Engineer: The target is a putative T6SS immunity periplasmic lipoprotein from Tatumella.

Target sequence: MIKHTLLCVPVLLTGCCGPGDRLPEIRYAQVNLSGKLPCITYAVSQGDHISAVQIASESSEGRAFFRFFTEDPPFPKKGQCLPLFEYPFKSAMSYSVYYSIYNINNPETFEVKARFTLSDQK

Starting nanobody sequence: EVQLVESGGGLVQAGGSLGLSCSASGLTSRILIMGWYRQAPGKQREFVARIIINGSTNYADTVKGRFTISRDNAKNTVYLQMNSLKPEDTAVYYCSSHVPFGGTYWGQGTLVTVSS

Predicted complex (target, then binder):
């Protein structure tokens, strides 16, 4: 009982309508697996830039991939598959892909998340 | 605890100069983008300047040539040098920090008043 009361105190920093949120919103992407590579899409807004990407396999054998875009950040285009940076996806594995999105006109940030499993018999 | 603390605001005569700074503490991740926004009474918050970790900058048209943004990556501190100040520069100035996958953080603001 007392511990829950103490956890409520840390919200002194910001409100949702003032300067930005402490935690980024997660928006779930659409994933199409019918082609050779996963096609990840989301509802792109004007001014969106990809500031970073993370790709991870849910297997201990999979390679983690991280990239921060310090120059020429990718500009996602509405209706186009998001970049996968030649990540070596393997069949019969599950992956999580996260894009950190920054919009210069409204500096709120969010994450675009995709999770999918590639079939062994494709 | 994540904190962004602005300093350097105050009252200045038109044509004068003022330097703002903002220090970010409590972050363990890289701050990719630091920036300044401002809000004048009765107006929406507007972009002033931003600087990316590699030093690349972008300015609002209304401040180009008068304001200079810089950053010290080791101290997680962003600066705004404001020269040739005008009464229309009067506003509360907010610093911001964007951490990929960690969100955007804001300071509480510092008031700049430019008297005619």
């Amino acid at each position: 009982m007392i511990k829950h009361t103490l956890l409520c105190v840390p919200v002194l920093l910001t409100g949702c309508c003032g300067p930005g949120d402490r935690l980024p919103e997660i928006r779930y992407a659409q994933v199409n697996l019918s082609g050779k590579l996963p096609c990840i899409t989301y509802a792109v807004s004007q001014g969106d830039h990809i500031s970073a990407v993370q790709i991870a396999s849910e297997s201990s054998e999979g390679r983690a991939f991280f990239r921060f875009f310090t120059e020429d950040p990718p500009f996602p285009k509405k209706g186009q598959c998001l970049p996968l940076f030649e990540y070596p996806f393997k069949s019969a594995m599950s992956y999580s892909v996260y894009y950190s999105i920054y919009n210069i006109n409204n500096p709120e940030t969010f994450e675009v998340k995709a999770r999918f499993t590639l079939s062994d018999q494709k | 605890e994540v904190q962004l603390v602005e300093s350097g605001g105050g009252l200045v005569q038109a044509g004068g100069s003022l330097g703002l700074s903002c220090s970010a503490s409590g972050l363990t991740s890289r701050i990719l983008i630091m920036g300044w926004y401002r809000q004048a009474p009765g107006k929406q918050r507007e972009f002033v300047a931003r600087i990316i970790i590699n030093g690349s900058t972008n300015y609002a048209d209304t401040v180009k040539g008068r304001f200079t943004i810089s950053r010290d990556n080791a101290k997680n501190t962003v600066y705004l040098q404001m020269n040739s100040l005008k009464p229309e520069d009067t506003a509360v100035y907010y610093c911001s920090s964007h951490v990929p996958f960690g969100g955007t953080y804001w300071g509480q603001g510092t008031l700049v008043t430019v008297s005619s």

Analyst: Every structure and binding outcome here comes from a prediction model, and none is measured.

Engineer: The first round is H98->Y in the binder's CDR3, numbering sequentially along each chain. The starting design has no reliable placement on the target, so H98 has no known partners. What happens?

Analyst: The variant is predicted to bind far more tightly and becomes the baseline. Tyrosine hydrogen-bonds to target S100 and rests against target T109. Its long ring and hydroxyl probably let it make both contacts at once.

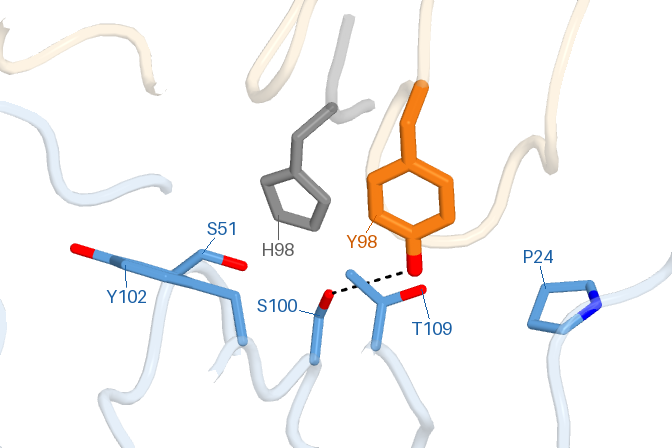
H98->Y near target S100 and T109, with the old side chain gray, the new one orange and target residues blue. Throughout, dashed lines are the polar contacts of just the one model drawn; the text follows the consensus of the predictions, so the two can differ.

Engineer: Next is L32->Y in CDR1, where leucine lies against target S51, F68 and Y102.

Analyst: This is superior by the score, so it carries forward. Tyrosine keeps those partners, adds target F69 and hydrogen-bonds to its backbone. The pose shifts, and binder I33 now meets target Y102. A ring with a polar tip seems suited to this aromatic patch.

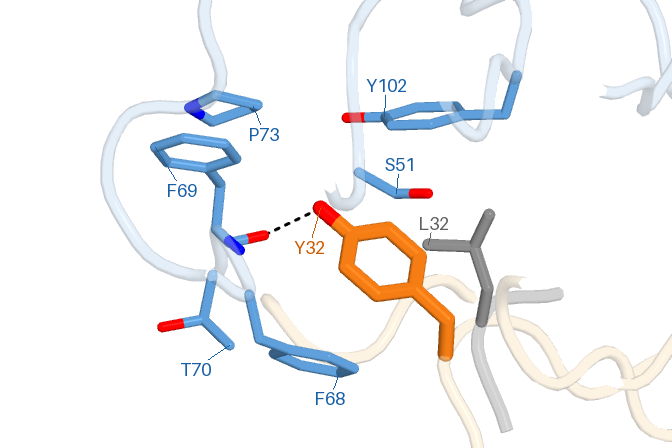
L32->Y among target S51, F68, F69 and Y102.

Engineer: What about Y105->I in CDR3? That tyrosine has no consistent contact with the target.

Analyst: Predicted binding is far weaker. Isoleucine only grazes target G20, and the binder moves. Binder R30 loses target F68, binder Y32 stops packing against target F69, and binder T104 loses its backbone hydrogen bond to target R22. The tyrosine may support the loop's shape.

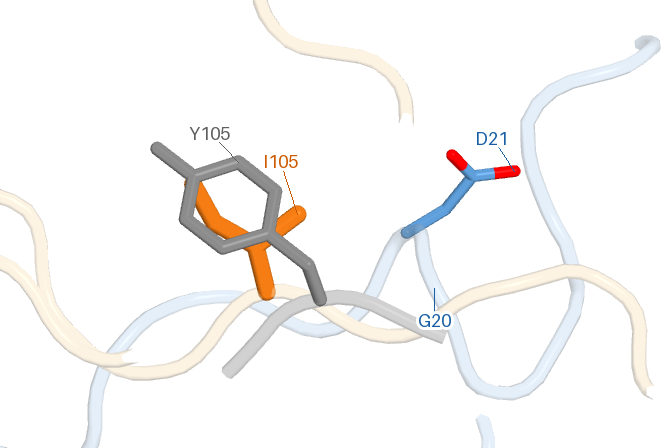
Y105->I beside target G20 and D21.

Engineer: This round combines Y98->L and Y105->F. Binder Y98 engages target S100 and T109, while Y105 has no regular partner.

Analyst: The pair is far inferior by the score, and the binder no longer has a trustworthy placement. Both edits remove a hydroxyl, and leucine also gives up the ring, but this round cannot apportion the loss.

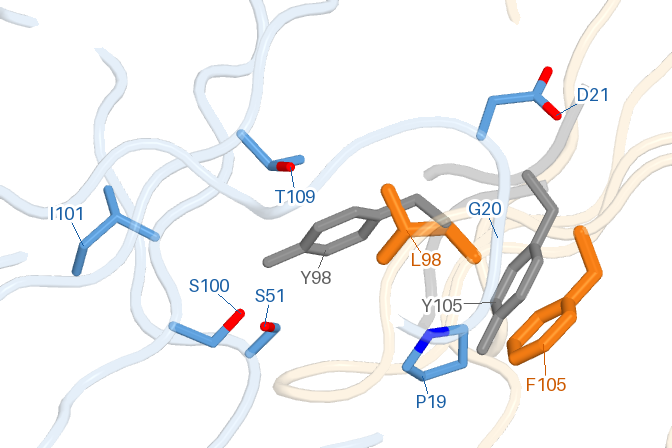
Y98->L and Y105->F, with target P19, G20, S100 and T109.

Engineer: Now I53->N in CDR2, replacing a side chain that sits against target F68 and T70.

Analyst: The score is essentially unchanged, and the baseline keeps isoleucine. Asparagine just brushes target F68, F69 and T70. Binder R30 trades target F68 for F66, and binder F101 gains a backbone hydrogen bond to target E111. Those gains may offset the looser packing.

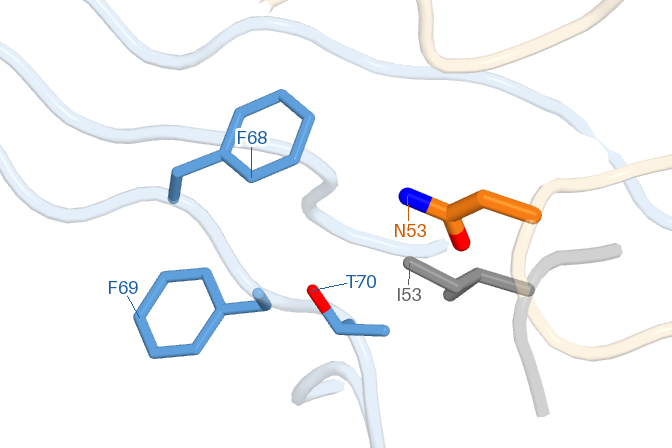
I53->N beside target F68, F69 and T70.

Engineer: How does P100->Q fare? This CDR3 proline nestles against target A52 and F68.

Analyst: It is predicted to bind far more weakly, with no dependable pose. Glutamine is longer, polar and flexible, so it probably sacrifices both a compact nonpolar fit and proline's restraint on the backbone.

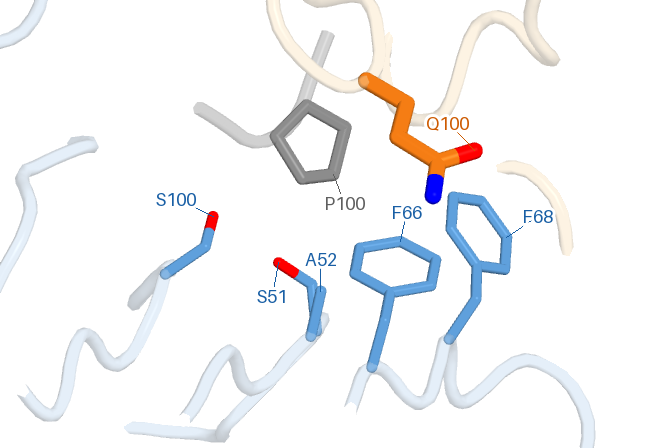
P100->Q laid onto the earlier design's pose, near target A52, F66 and F68.

Engineer: And P100->S, putting a small residue at that same contact with target A52 and F68?

Analyst: That too is far inferior by the score, and the placement is uncertain. Since a small side chain fares badly as well, crowding alone is an unlikely explanation. The proline ring itself appears to matter.

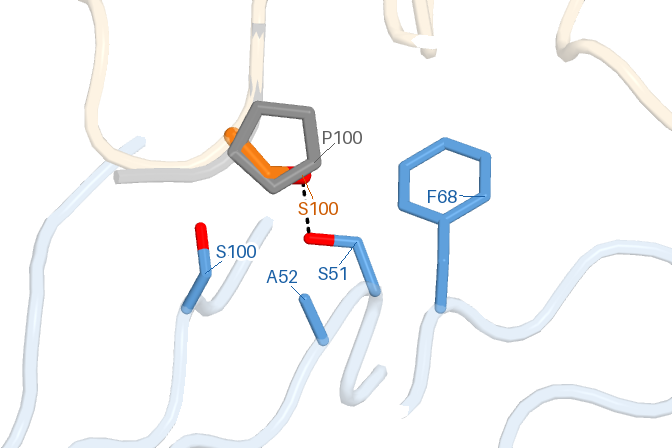
P100->S near target A52 and F68.

Engineer: Next comes Y98->L by itself, replacing the tyrosine that meets target S100 and T109.

Analyst: Predicted binding falls steeply, and no convincing pose emerges. This edit is therefore enough to produce a loss like that of the earlier pair, leaving Y105->F unjudged. Leucine offers nonpolar bulk, but its side chain cannot hydrogen-bond to target S100.

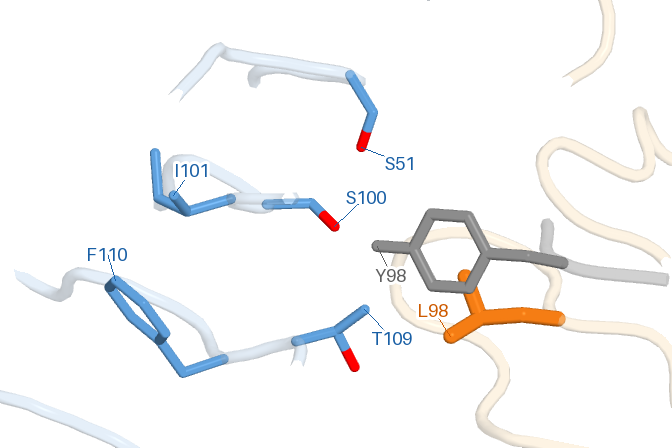
Y98->L near target S100 and T109.

Engineer: What of I52->F with Y98->H? Binder I52, in CDR2, leans on target Y102, and binder Y98 contacts target S100 and T109.

Analyst: Together they are far inferior by the score. In a shifted pose, phenylalanine meets target I104, while histidine hydrogen-bonds to target S51 and lies against target Y102 and T109. Binder Y32 loses its hold on target F69 and Y102. The new contacts apparently fail to compensate, though either edit could be responsible.

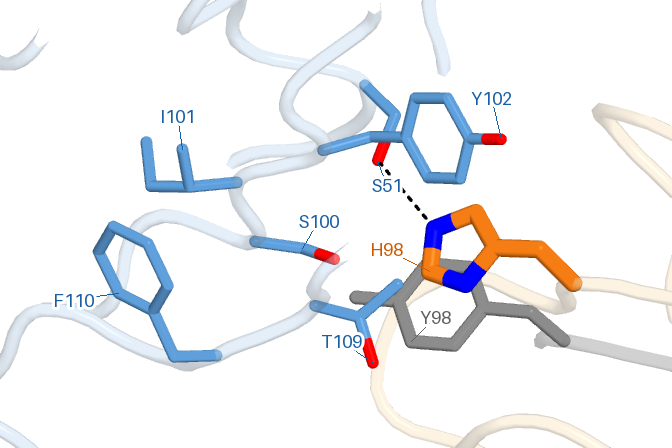
Y98->H, one of the paired edits, among target S51, S100, Y102 and T109.

Engineer: Then G103->V in CDR3, where glycine only skims target R22 and P24.

Analyst: The variant is predicted to bind far more weakly, even though valine presses against target D21, R22 and L23. The contacts don't explain that. Glycine may allow a backbone shape or a close approach that a branched side chain hinders.

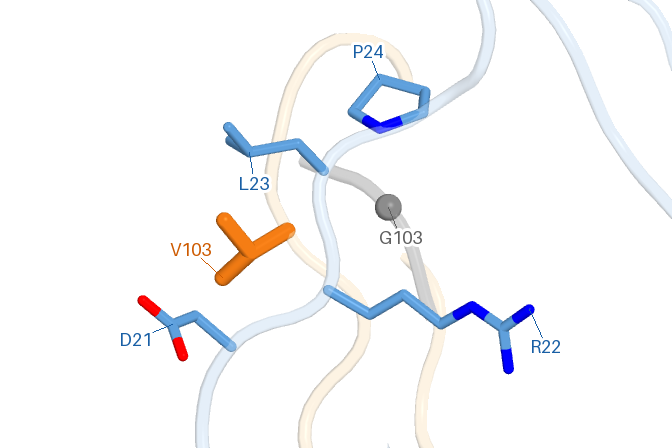
G103->V beside target D21, R22, L23 and P24.

Engineer: Now Y98->H alone, exchanging the partner of target S100 and T109 for the original residue.

Analyst: By the score it is far inferior, and the binder has no reliable position, even with Y32 present. Histidine is aromatic and can hydrogen-bond, but probably lacks tyrosine's reach. Since this edit is so costly alone, the earlier pair says little about I52->F.

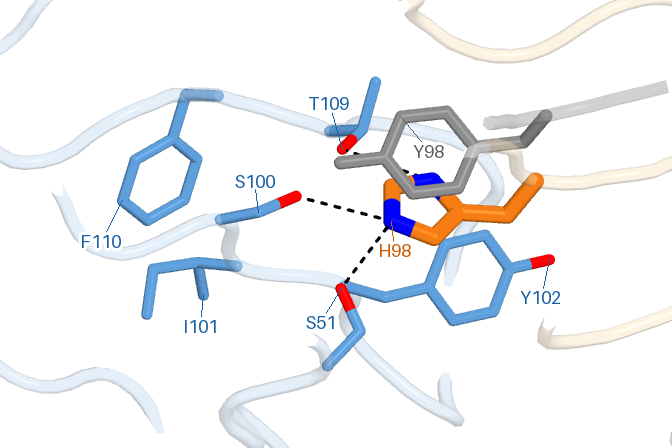
Y98->H near target S51, S100 and T109.

Engineer: What does G102->I do? This CDR3 glycine is also in faint contact with target R22 and P24.

Analyst: Predicted binding stays about level, so the baseline stands. Isoleucine merely grazes target R22, L23 and P24. Unlike its neighbor at binder position 103, this spot seems to have room for a branched side chain, though little for it to grip.

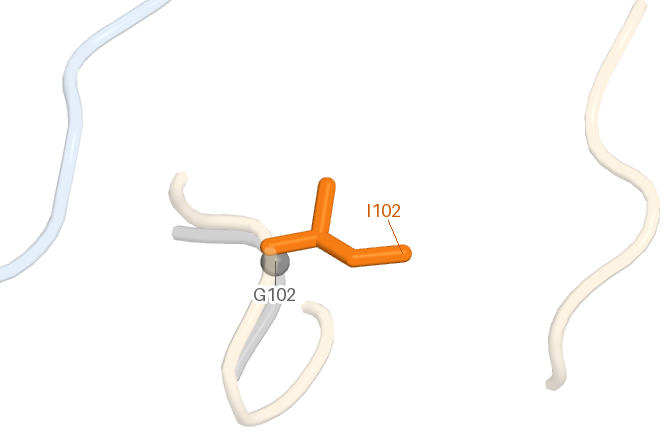
G102->I, with no target residue close enough to be drawn.

Engineer: This round pairs S56->R in CDR2 with G102->R. The serine has no lasting target contact, and the glycine brushes target R22 and P24.

Analyst: The combination is predicted to bind more tightly, and both edits join the baseline. Binder R56 lies against target I104, plausibly using the nonpolar stretch of its long side chain. Binder R102 still only skims target R22 and P24. The new packing could explain the gain, but neither edit is tested alone.

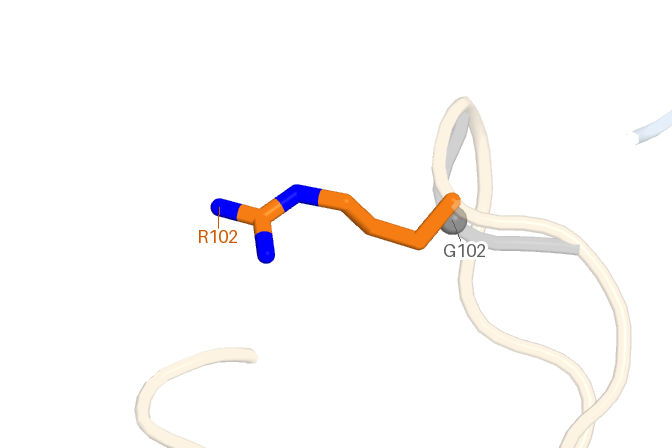
G102->R, one of the paired edits, with no target residue near enough to show.

Engineer: With both arginines in place, how does Y98->L do? The tyrosine still meets target S100 and T109.

Analyst: It is again far inferior by the score, with no credible pose. Whatever the arginines add, they do not appear to replace the tyrosine's anchoring role.

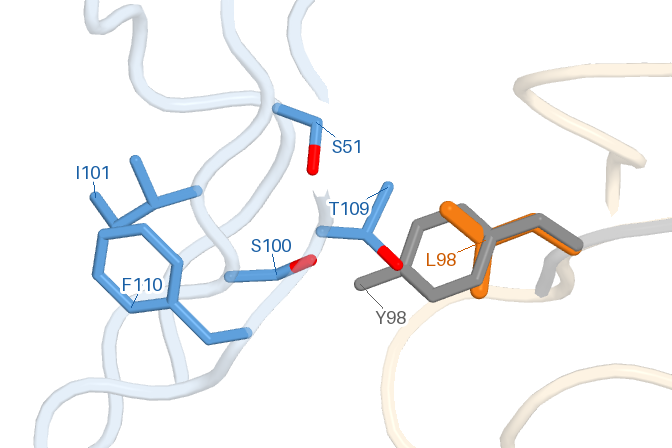
Y98->L laid onto the earlier design's pose, near target S100 and T109.

Engineer: Next is I33->Q in CDR1, where isoleucine rests on target Y102.

Analyst: Far weaker binding is predicted. Glutamine hydrogen-bonds to the backbone of target P107. Binder Y32 gains a hydrogen bond to target Y102, and binder R50 gains one to the backbone of target I104, but Y32 stops packing against target F69. The added polar contacts apparently cannot make up for the lost nonpolar packing.

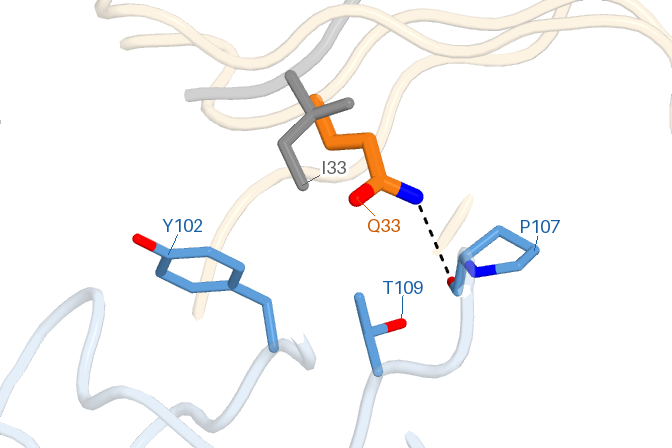
I33->Q among target Y102, P107 and T109.

Engineer: What about G103->E? In this baseline the glycine lightly touches target R22, L23 and P24.

Analyst: The edit is far inferior by the score. Glutamate settles against target L23, with no salt bridge to the nearby target R22. Binder Y32 loses its packing with target F69, and binder W106 loses target G20. Taken with valine, this suggests that the position tolerates side chains poorly, whether charged or nonpolar.

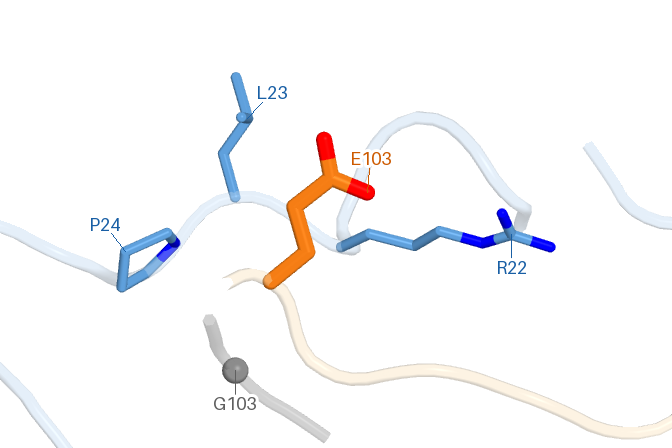
G103->E beside target R22, L23 and P24.

Engineer: And I52->M, replacing the CDR2 isoleucine that lies against target Y102?

Analyst: It is predicted to bind more weakly, so isoleucine stays. Methionine touches the same target residue, and the contacts alone don't account for the drop. The stiffer, branched isoleucine may simply fit the ring better.

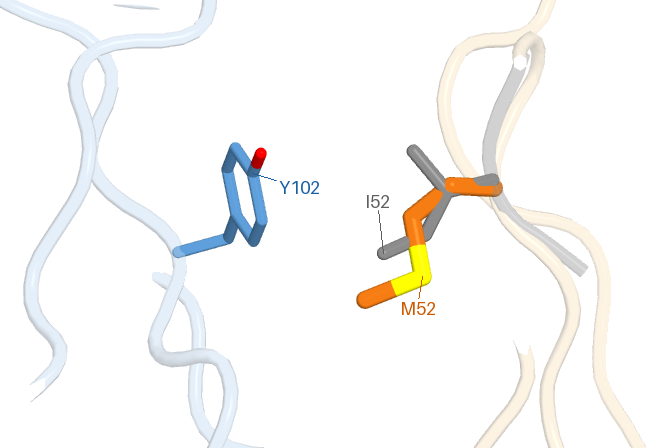
I52->M beside target Y102.

Engineer: Which design comes out best overall?

Analyst: The one carrying H98->Y, L32->Y, S56->R and G102->R. It is predicted to bind far more tightly than the start, with a confidently modelled interface.

Final sequence: EVQLVESGGGLVQAGGSLGLSCSASGLTSRIYIMGWYRQAPGKQREFVARIIINGRTNYADTVKGRFTISRDNAKNTVYLQMNSLKPEDTAVYYCSSYVPFRGTYWGQGTLVTVSS

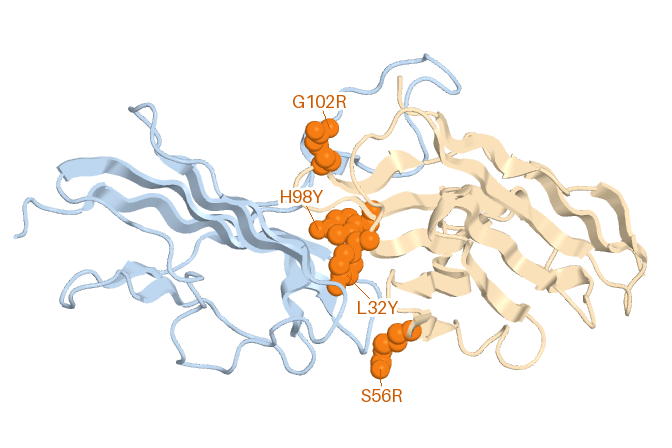
The whole final complex, with the target pale blue, the binder pale orange and the side chains that differ from the start as orange spheres.

Engineer: So what does this target want from a binder?

Analyst: The predictions favor aromatic and compact nonpolar side chains across its strands, with well-placed hydrogen bonds. Binder position 98 favors tyrosine, for target S100 and T109, and so does position 32, for target F68, F69 and Y102. Binder P100 fits against target A52 and F68, while binder I33 and I52 cover target Y102. Binder F101 spans a broad patch including target Q54, F66 and Y98, though no round edits it.

Around that core, binder R50, R56 and N58 engage the target loop around I104. Binder T104 pairs with the backbone of target R22, and framework residues R45, Y94 and W106 meet target P19. The arginines at binder positions 56 and 102 are favored as a pair, and positions 53 and 102 tolerate the single edits tried.

On the binder, the predictions argue against leucine or histidine at 98, glutamine at 33, methionine at 52, and replacing P100 or G103. They also favor Y105 over isoleucine, so a residue with little target contact is not necessarily free to change.